# Sequential Redesign of a Helical Minibinder Against a DUF1934 Domain Protein

## The target and its site

The target was a DUF1934 domain-containing protein from the bacterium *Turicibacter*; the chain used may be only one domain of it. In this chapter, the structures and the effects on binding alike were inferred by computation, not observed.

Target sequence: MDDGKMSMNKISGLVSFCMKVIQGLDVTETNYETSGILYKKNGKYYLFFDETNFDDNSTTKCRIEFNHDQIRVRRDGQVIIDQTYRTTETVQGYIKTVYGQLDSEVKTHCYMLEENDTSIRLTLDYDLFVSGERSGNYKLIIQFNKEDI

The binder was a 92-residue helical minibinder. Each step was judged against the incumbent, the best design so far.

Starting binder sequence: DEDEEKLASLALAAIILLVKYYKDDKGVDPDELDLSKDVKELIDALVDIVDDKFADYDEKEKEKIVKAAIDKIKEKGLEKIIKVIKKILKFL

In silico complex, binder last:
């Protein structure tokens, strides 16, 4: 009972995840909705949700830590990712797999946190580099709609 | 071992570049790559990629990276590695 996080109120809701990836002429869009849990402590938000990969039924556990200045995305599944994004900054992260670990780097063009009484909307626009090679441009919108308003 | 983990990670990076080369330059769907059909062409492409993209490494190190990449493909299977590569390249 000494964990300060145990005093945080949890808020259940619906997560809407929309990602557009641009790699040369190739454009890929990923959209899904899932249940999620939001915590707030000392001006910082923690959003938890799961992503199911329909190709092989694997699950990735997602933890997003954010405030108005930055967002940290942690994913735990077949690919393990820990990446922080800060507007106009280039920030290093990593990608772990059973086949090896790769250094990642993101150059964030825009990060925006929008909040009202019923929802939270995260907007992210960045370029990803894997082992020094540019992978593409990524446009992400994550919206959390609180269950009981 | 740190040296073995570093080599495995470099091999993975080389394989990612190989898959991108076939997709972007040759127009080949990564799911249709077949090691048994065009092994010599695939190895030649991997050697060229390592020579170009890993230029800071000496020739002995480049040879180790190429061999490690080929061994990983043979041991784990290209299809399984490509599934993980797709997640990396489409990652959040």
């Amino acid at each position: 009972m000494d964990d300060g996080k145990m005093s945080m109120n949890k808020i259940s809701g619906l997560v809407s995840f929309c990602m557009k990836v641009i790699q040369g002429l190739d454009v890929t869009e990923t959209n899904y909705e899932t249940s999620g849990i939001l915590y707030k402590k000392n001006g910082k938000y923690y959003l938890f949700f799961d992503e199911t990969n329909f190709d092989d039924n694997s699950t990735t556990k997602c933890r997003i830590e954010f405030n108005h200045d930055q967002i940290r995305v942690r994913r735990d599944g077949q690919v393990i990712i820990d990446q922080t994004y800060r507007t106009t900054e280039t920030v290093q992260g990593y990608i772990k797999t059973v086949y090896g670990q790769l250094d990642s780097e993101v150059k964030t063009h825009c990060y925006m946190l929008e909040e009202n009484d019923t929802s939270i909307r995260l907007t992210l626009d960045y370029d990803l580099f894997v082992s020094g090679e540019r992978s593409g441009n990524y446009k992400l919108i994550i919206q959390f709609n609180k269950e009981d308003i | 071992d740190e040296d073995e983990e570093k080599l495995a990670s470099l091999a993975l990076a080389a394989i990612i570049l190989l898959v991108k080369y076939y997709k972007d330059d040759k127009g080949v769907d990564p799911d249709e790559l077949d090691l048994s059909k065009d092994v010599k062409e695939l190895i030649d492409a991997l050697v060229d990629i390592v020579d170009d993209k890993f230029a800071d490494y000496d020739e002995k190190e480049k040879e180790k990276i190429v061999k490690a990449a080929i061994d990983k493909i043979k041991e784990k299977g290209l299809e399984k590695i490509i599934k993980v590569i797709k997640k990396i390249l489409k990652f959040l």

The site lay mostly on the target's strands, with loop residues at its edges. It combined an apolar area (Val79, Ile95, Tyr99, Leu102, Leu128) with acidic residues (Asp26, Glu133) and exposed strand backbone. In the starting model, the binder's helix 1 ran past the target's Tyr99, Gly100 and Leu102, and its Lys23 and Lys53 formed salt bridges with the target's Asp26 and Glu133. Helix 3 reached Tyr99 through Lys72 and Lys76. Helix 4 and the C-terminal tail covered much of the remaining apolar surface.

## 1. Lys23, Pro30 and Ile81

The first step placed asparagine at Lys23, isoleucine at Pro30 and valine at Ile81. The predicted interface was likely far worse than the incumbent's, and the starting design was retained. On helix 1, the salt bridge from Lys23 to the target's Asp26 became a hydrogen bond from Asn23. Loop residue 30 had no steady target contact before or after, and Val81 on helix 4 still touched Tyr99. Asparagine's lack of charge may have weakened the pairing with Asp26, but the three changes were not separated.

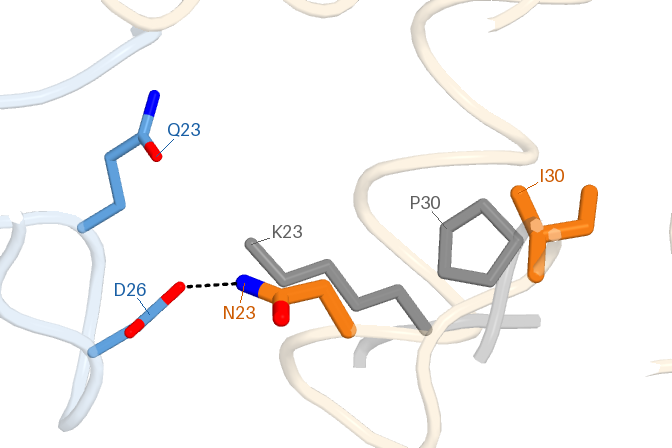
Close-up of asparagine in place of Lys23 and isoleucine in place of Pro30, with the old side chains gray, the new ones orange and the target's Gln23 and Asp26 blue. Only one of the repeated predictions is pictured each time, with dashes for its possible hydrogen bonds; a bond that most other predictions lack is treated as absent in the text.

## 2. Ser9

The second step placed asparagine at Ser9, on helix 1. The binder bearing this change was predicted to outperform the incumbent and replaced it. Ser9 had made a hydrogen bond to the backbone of the target's Gln101. Asn9 kept that bond and also rested against Gln101. The larger polar side chain probably helped by adding contact without giving up the hydrogen bond.

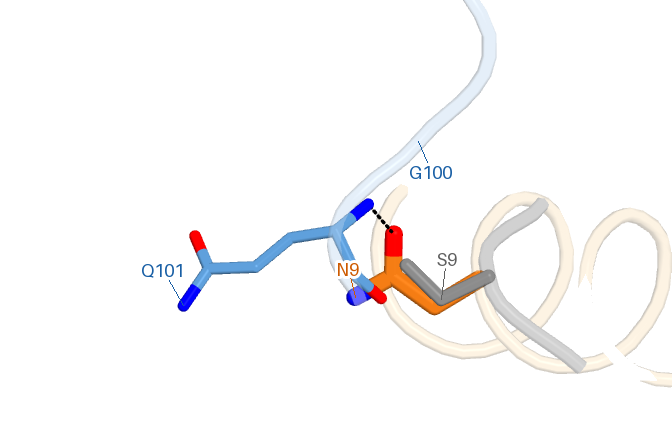
Close-up of asparagine in place of Ser9, with the target's Gly100 and Gln101.

## 3. Leu12, Leu89 and Phe91

This step combined isoleucine in place of Leu12, aspartate in place of Leu89 and leucine in place of Phe91. As a variant, it was predicted to be strongly destabilizing for binding, and the incumbent stood. Ile12 kept its predecessor's contacts with the target's Tyr99, Gly100 and Leu102. At position 89 on helix 4, backbone hydrogen bonds to Gln23 and Tyr138 gave way to bonds with Ser135 and Tyr138. Leu91 left Thr30 for Arg75, Val79 and Ile81, while the binder's Lys90 lost its hydrogen bonds to Gln23 and Thr28. The negative charge introduced at position 89 may have contributed, though nothing here isolated it.

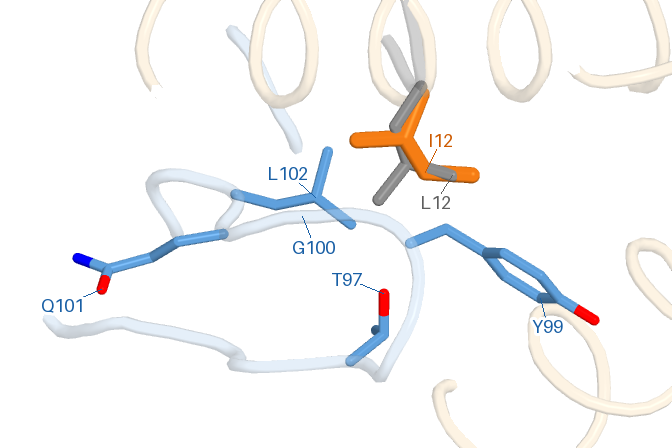
Close-up of isoleucine in place of Leu12, with the target's Thr97, Tyr99, Gly100, Gln101 and Leu102.

## 4. Lys72, Val84 and Leu89

Here arginine replaced Lys72, isoleucine replaced Val84 and arginine replaced Leu89. The predicted interface was likely far worse than the incumbent's, which was kept. Arg72 on helix 3 preserved the hydrogen bond to the backbone of Tyr99. Ile84 on helix 4 added Val79 to its contacts with Thr97 and Tyr99, and Arg89 still bonded to Gln23 and Tyr138. Lys90 again lost its hydrogen bonds to the target. With the edited positions keeping or gaining contacts, the model offered no clear reason for so large a decline.

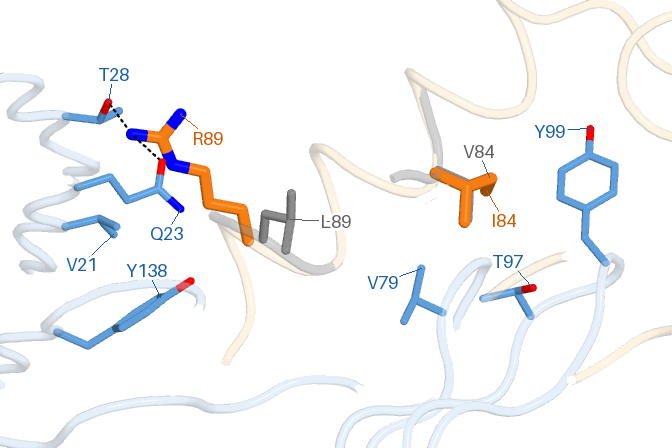
Close-up of arginine in place of Leu89 and isoleucine in place of Val84, with target residues including Gln23, Val79, Thr97, Tyr99 and Tyr138.

## 5. Asp38

A single change put tyrosine in place of Asp38, a loop residue without steady target contact. The binder bearing it was predicted to underperform the incumbent by a wide margin and was set aside. The model did not settle on a trustworthy placement for this variant, so no new contacts could be read from it. The cause of the decline remained unexplained.

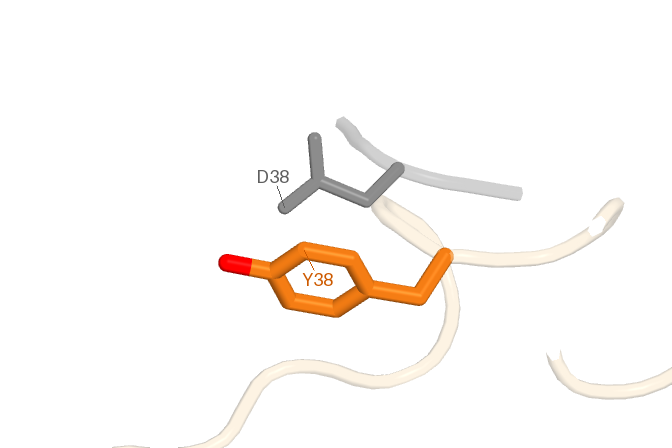
Close-up of tyrosine in place of Asp38, laid onto the earlier design's pose, with no target residue close enough to be drawn.

## 6. Lys72

In this step arginine replaced Lys72 alone. The variant was predicted to be destabilizing for binding, and the incumbent was retained. The hydrogen bond from Lys72 to the backbone of the target's Tyr99 was lost, leaving Arg72 with only marginal contact there. Elsewhere, Lys90 lost its hydrogen bonds to Gln23 and Thr28, and Phe91 left Thr30. Arginine shares lysine's positive charge, so the lost bond, rather than charge, may explain the result.

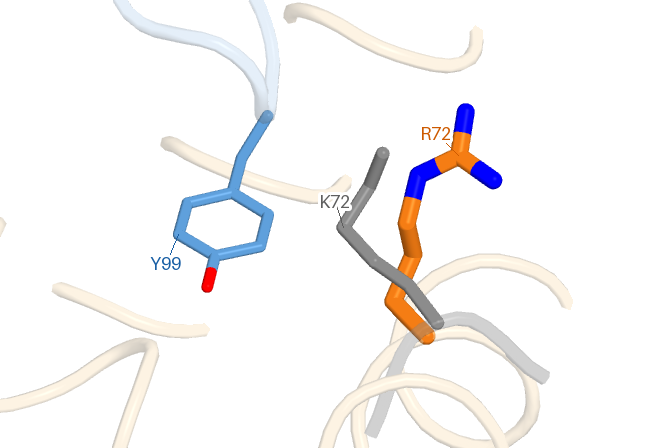
Close-up of arginine in place of Lys72, with the target's Tyr99.

## 7. Val84, Ile88 and Lys90

Three helix 4 changes came together: threonine in place of Val84, leucine in place of Ile88 and methionine in place of Lys90. The predicted interface was likely worse than the incumbent's, which remained in place. Thr84 kept Tyr99 but lost Thr97. Leu88 held Val79 and Ile95 and added Ile81, while Met90 touched Thr28 without Lys90's hydrogen bonds. The binder's Lys23 also lost its salt bridge with Asp26. That lost charge pairing may have contributed, but the step did not show which change mattered.

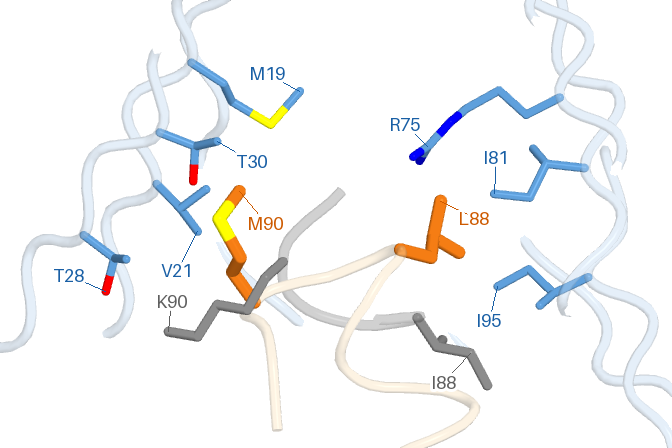
Close-up of methionine in place of Lys90 and leucine in place of Ile88, with target residues including Met19, Thr28, Ile81 and Ile95.

## 8. Leu92

Isoleucine replaced Leu92 in the C-terminal tail. The binder bearing this change was predicted to perform much like the incumbent, which was not replaced. Both side chains lay against the target's Ile81, Ile95 and Leu128, and both residues made a backbone hydrogen bond to Tyr126. The similar size and apolar character of the two side chains probably account for the small effect.

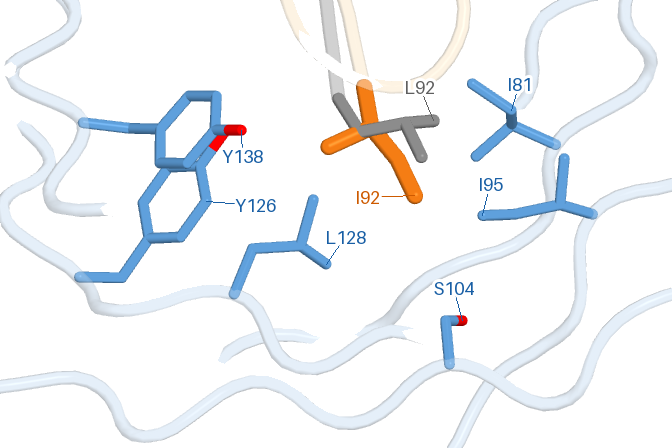
Close-up of isoleucine in place of Leu92, with target residues including Ile81, Ile95, Tyr126 and Leu128.

## 9. Ile81, Leu89 and Lys90

This step joined valine in place of Ile81, arginine in place of Leu89 and glutamine in place of Lys90. The variant was predicted to be strongly destabilizing for binding, and the incumbent stood. Val81 still met Tyr99. Arg89 bonded to and rested against Gln23 while keeping its backbone bond to Tyr138. Gln90 lost Lys90's hydrogen bonds to Gln23 and Thr28 and only grazed Met19 and Thr30. Valine's smaller apolar surface against Tyr99 may have contributed, but the combination left the source unresolved.

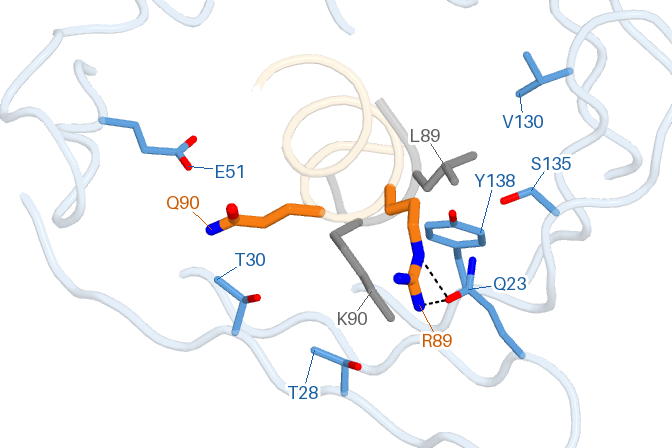
Close-up of arginine in place of Leu89 and glutamine in place of Lys90, with target residues including Gln23, Thr28, Thr30 and Tyr138.

## 10. Asn9, Leu12 and Leu89

Serine returned in place of Asn9, alongside isoleucine in place of Leu12 and alanine in place of Leu89. The predicted interface was likely far worse than the incumbent's, which was kept. In the incumbent, Asn9 engaged Gln101, Leu12 covered Tyr99, Gly100 and Leu102, and the backbone of Leu89 bonded to Gln23 and Tyr138. The variant's placement was too uncertain to say which of these contacts survived, so the contacts could not explain the decline.

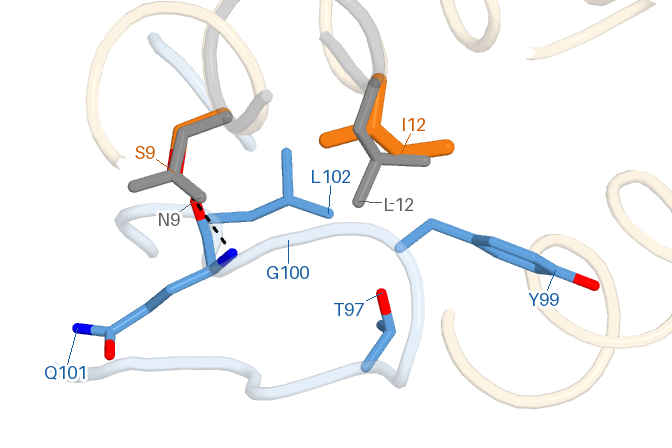
Close-up of isoleucine in place of Leu12 and serine in place of Asn9, with the target's Thr97, Tyr99, Gly100, Gln101 and Leu102.

## 11. Ile81

Valine replaced Ile81 on its own. The binder bearing this change was predicted to underperform the incumbent, so isoleucine was retained. Both side chains touched the target's Tyr99, and no other contact was seen to change. Valine is smaller, and a modest loss of apolar contact with the tyrosine may explain the result.

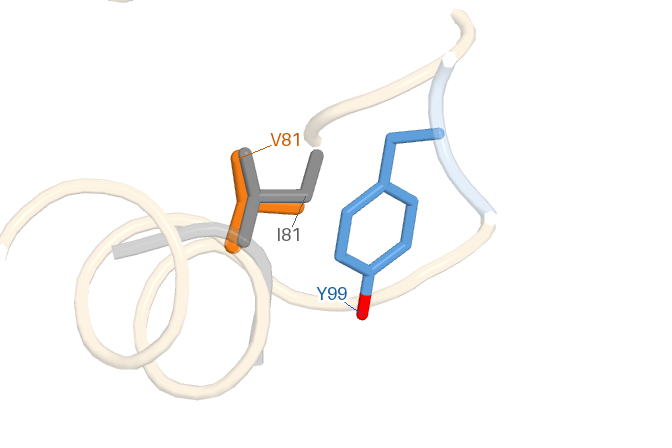
Close-up of valine in place of Ile81, with the target's Tyr99.

## 12. Leu12, Leu89 and Leu92

Valine replaced Leu12, methionine replaced Leu89 and phenylalanine replaced Leu92. The variant was predicted to be strongly destabilizing for binding, and the incumbent remained. Val12 kept its contacts with Tyr99, Gly100 and Leu102, whereas Met89 lost the backbone bond to Gln23 and kept the one to Tyr138. Phe92 spread further, adding Gln83 and Ser104 to the apolar residues already touched and a backbone bond to Tyr85. These gains did not rescue the design, and the contacts did not show why.

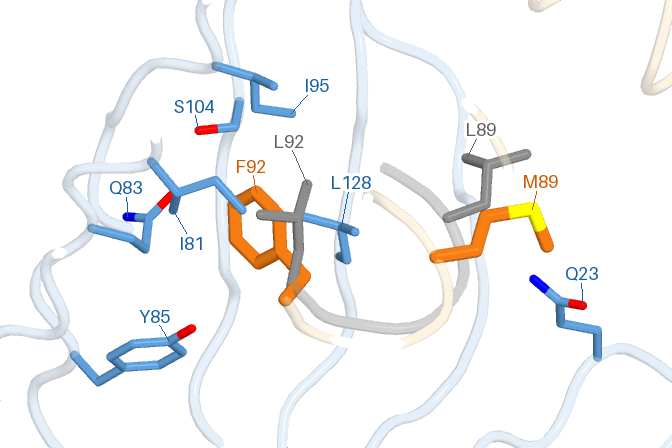
Close-up of phenylalanine in place of Leu92 and methionine in place of Leu89, with target residues including Gln23, Ile81, Gln83, Ile95 and Leu128.

## 13. Lys72

Tryptophan replaced Lys72 on helix 3. The predicted interface was likely far worse than the incumbent's, which was retained. Lysine's hydrogen bond to the backbone of Tyr99 was exchanged for aromatic contact with that residue. Nearby, the binder's Lys20 gained contact with Glu133 while Lys53 lost some. The bulky, uncharged side chain probably could not replace lysine's polar interaction.

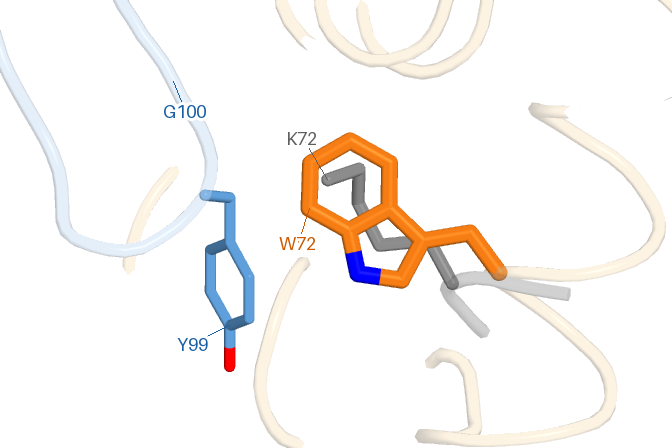
Close-up of tryptophan in place of Lys72, with the target's Tyr99 and Gly100.

## 14. Asp29, Lys90 and Phe91

This step combined serine in place of Asp29, glutamine in place of Lys90 and glycine in place of Phe91. The binder bearing all three was predicted to outperform the incumbent and took its place. Loop residue 29 had no steady target contact in either form. Gln90 gave up two hydrogen bonds for loose contacts around Thr28 and Thr30, and Gly91 lost phenylalanine's contact with Thr30. Meanwhile, the binder's Leu92 reached Phe17, and Lys23 rested against Asp26, although the binder's Asp24 now sat near that same negative charge. The new apolar contact at Phe17 may have helped, but credit could not be divided among the changes.

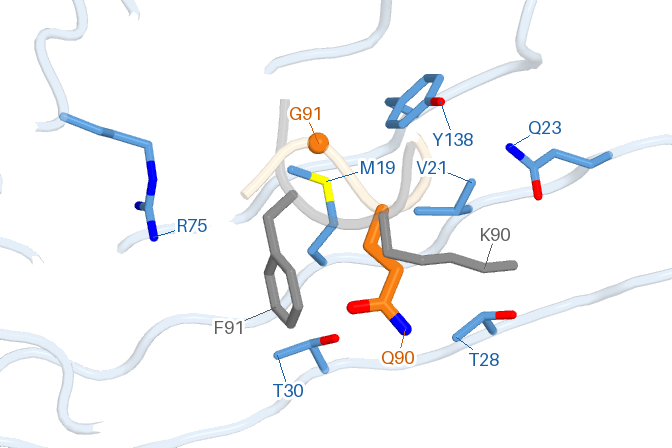
Close-up of glutamine in place of Lys90 and glycine in place of Phe91, with target residues including Met19, Gln23, Thr28, Thr30 and Tyr138.

## 15. Lys23, Ile73 and Ile81

Asparagine replaced Lys23, leucine replaced Ile73 and valine replaced Ile81. The variant was predicted to be destabilizing for binding, and the incumbent was kept. Lys23 had bonded to Gln23 and formed a salt bridge with Asp26; Asn23 retained only a hydrogen bond to Asp26. Residue 73 had no steady target contact, and Val81 still met Tyr99. The lost charge pairing may have added to the cost already predicted for valine at position 81.

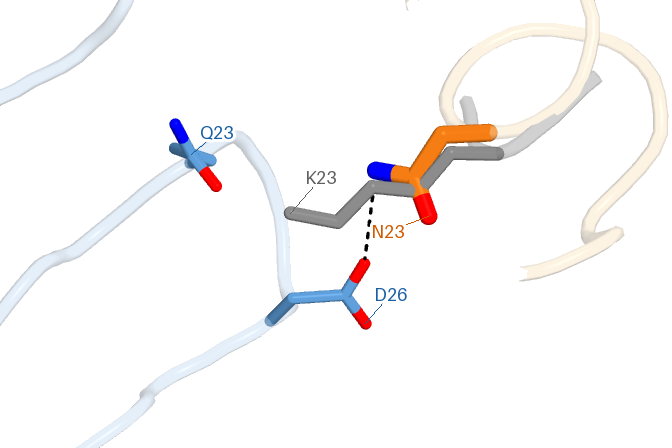
Close-up of asparagine in place of Lys23, with the target's Gln23 and Asp26.

## 16. Ala13

Leucine replaced Ala13 on helix 1. The predicted interface was likely about equal to the incumbent's, which was not replaced. Ala13 had made only slight contact with Leu102 and Ser131. Leu13 settled against Ser131, but the neighbouring Ile16 lost its contact with Leu102. The gain and the loss may have offset each other.

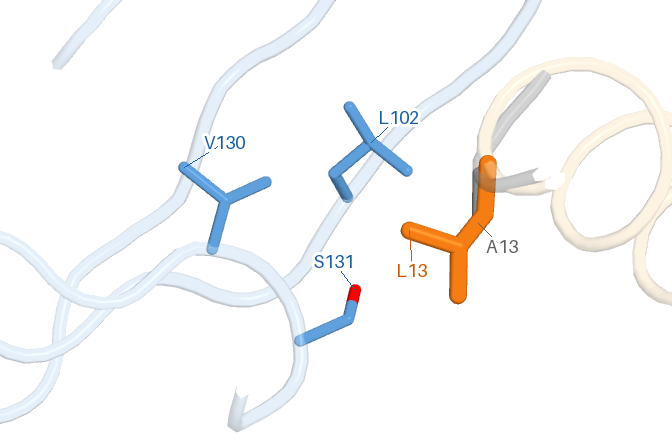
Close-up of leucine in place of Ala13, with the target's Leu102, Val130 and Ser131.

## 17. Ala8, Lys72 and Leu89

Glycine replaced Ala8, and arginine replaced both Lys72 and Leu89. The binder bearing these changes was predicted to underperform the incumbent by a wide margin and was not carried forward. Gly8 stayed at the margin of Tyr99, Arg72 kept the bond to that residue's backbone, and Arg89 kept both backbone bonds. However, Lys20 lost its bond to the backbone of Arg134, and Lys23 lost its bond to Gln23 and its packing against Asp26. These polar losses may have contributed, but no single change could be blamed.

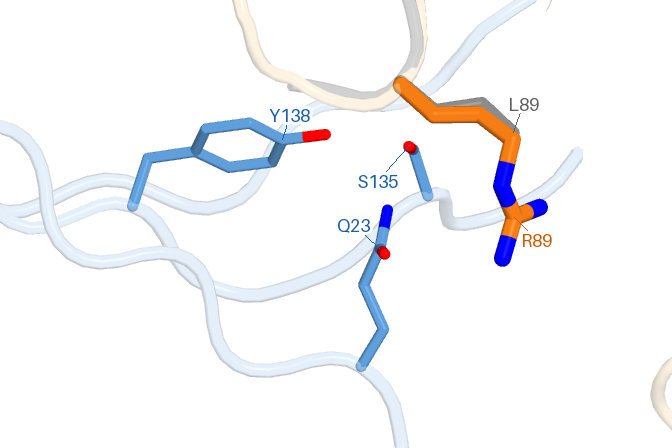
Close-up of arginine in place of Leu89, with the target's Gln23, Ser135 and Tyr138.

## The final design

The best design was the one reached at step 14. It carried asparagine at position 9, serine at 29, glutamine at 90 and glycine at 91, and was predicted to be far better than the starting binder.

Final binder sequence: DEDEEKLANLALAAIILLVKYYKDDKGVSPDELDLSKDVKELIDALVDIVDDKFADYDEKEKEKIVKAAIDKIKEKGLEKIIKVIKKILQGL

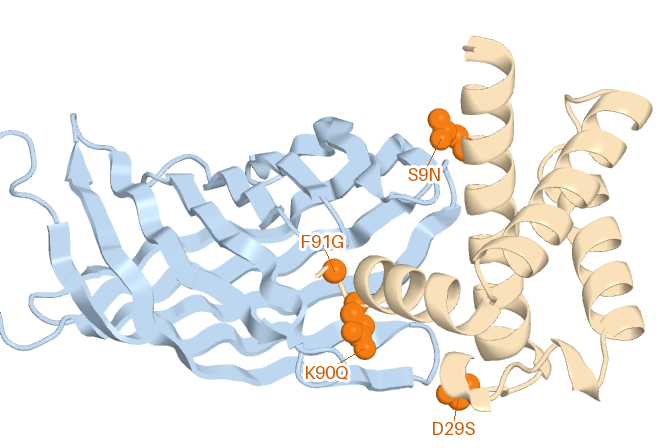
The whole final complex, with the target pale blue, the binder pale orange and the side chains that differ from the start shown as orange spheres.

## What this target wants from a binder

The predictions favored an apolar centre around the target's Tyr99 and Leu102, framed by lysines. On helix 1, Leu12 and Ile16 supplied apolar contact, while Asn9 answered the backbone of Gln101 with a polar side chain large enough to touch the residue as well. On helix 4, isoleucine was favored over valine at position 81, and Val84 and Ile88 continued the apolar face. At position 92, leucine and isoleucine appeared interchangeable.

Lysine was favored at position 72, where arginine and tryptophan each fared worse alone. Lys23 and Lys53 suited the acidic Asp26 and Glu133; asparagine at position 23 appeared only in losing combinations that also shortened Ile81, so its own cost remained uncertain. Position 89 bonded mainly through its backbone. Every replacement of Leu89 fell in a far worse combination, as did every replacement of Leu12, which makes keeping both leucines the cautious choice without proving either essential.

Positions 90 and 91 were more permissive: glutamine and glycine belonged to a winning combination, although glutamine also appeared in a losing one. Tyrosine at position 38 was best avoided, even though that loop made no steady contact. Overall, the predictions favored preserving the apolar core and its lysines, and they cautioned that additional contacts alone did not ensure a better design.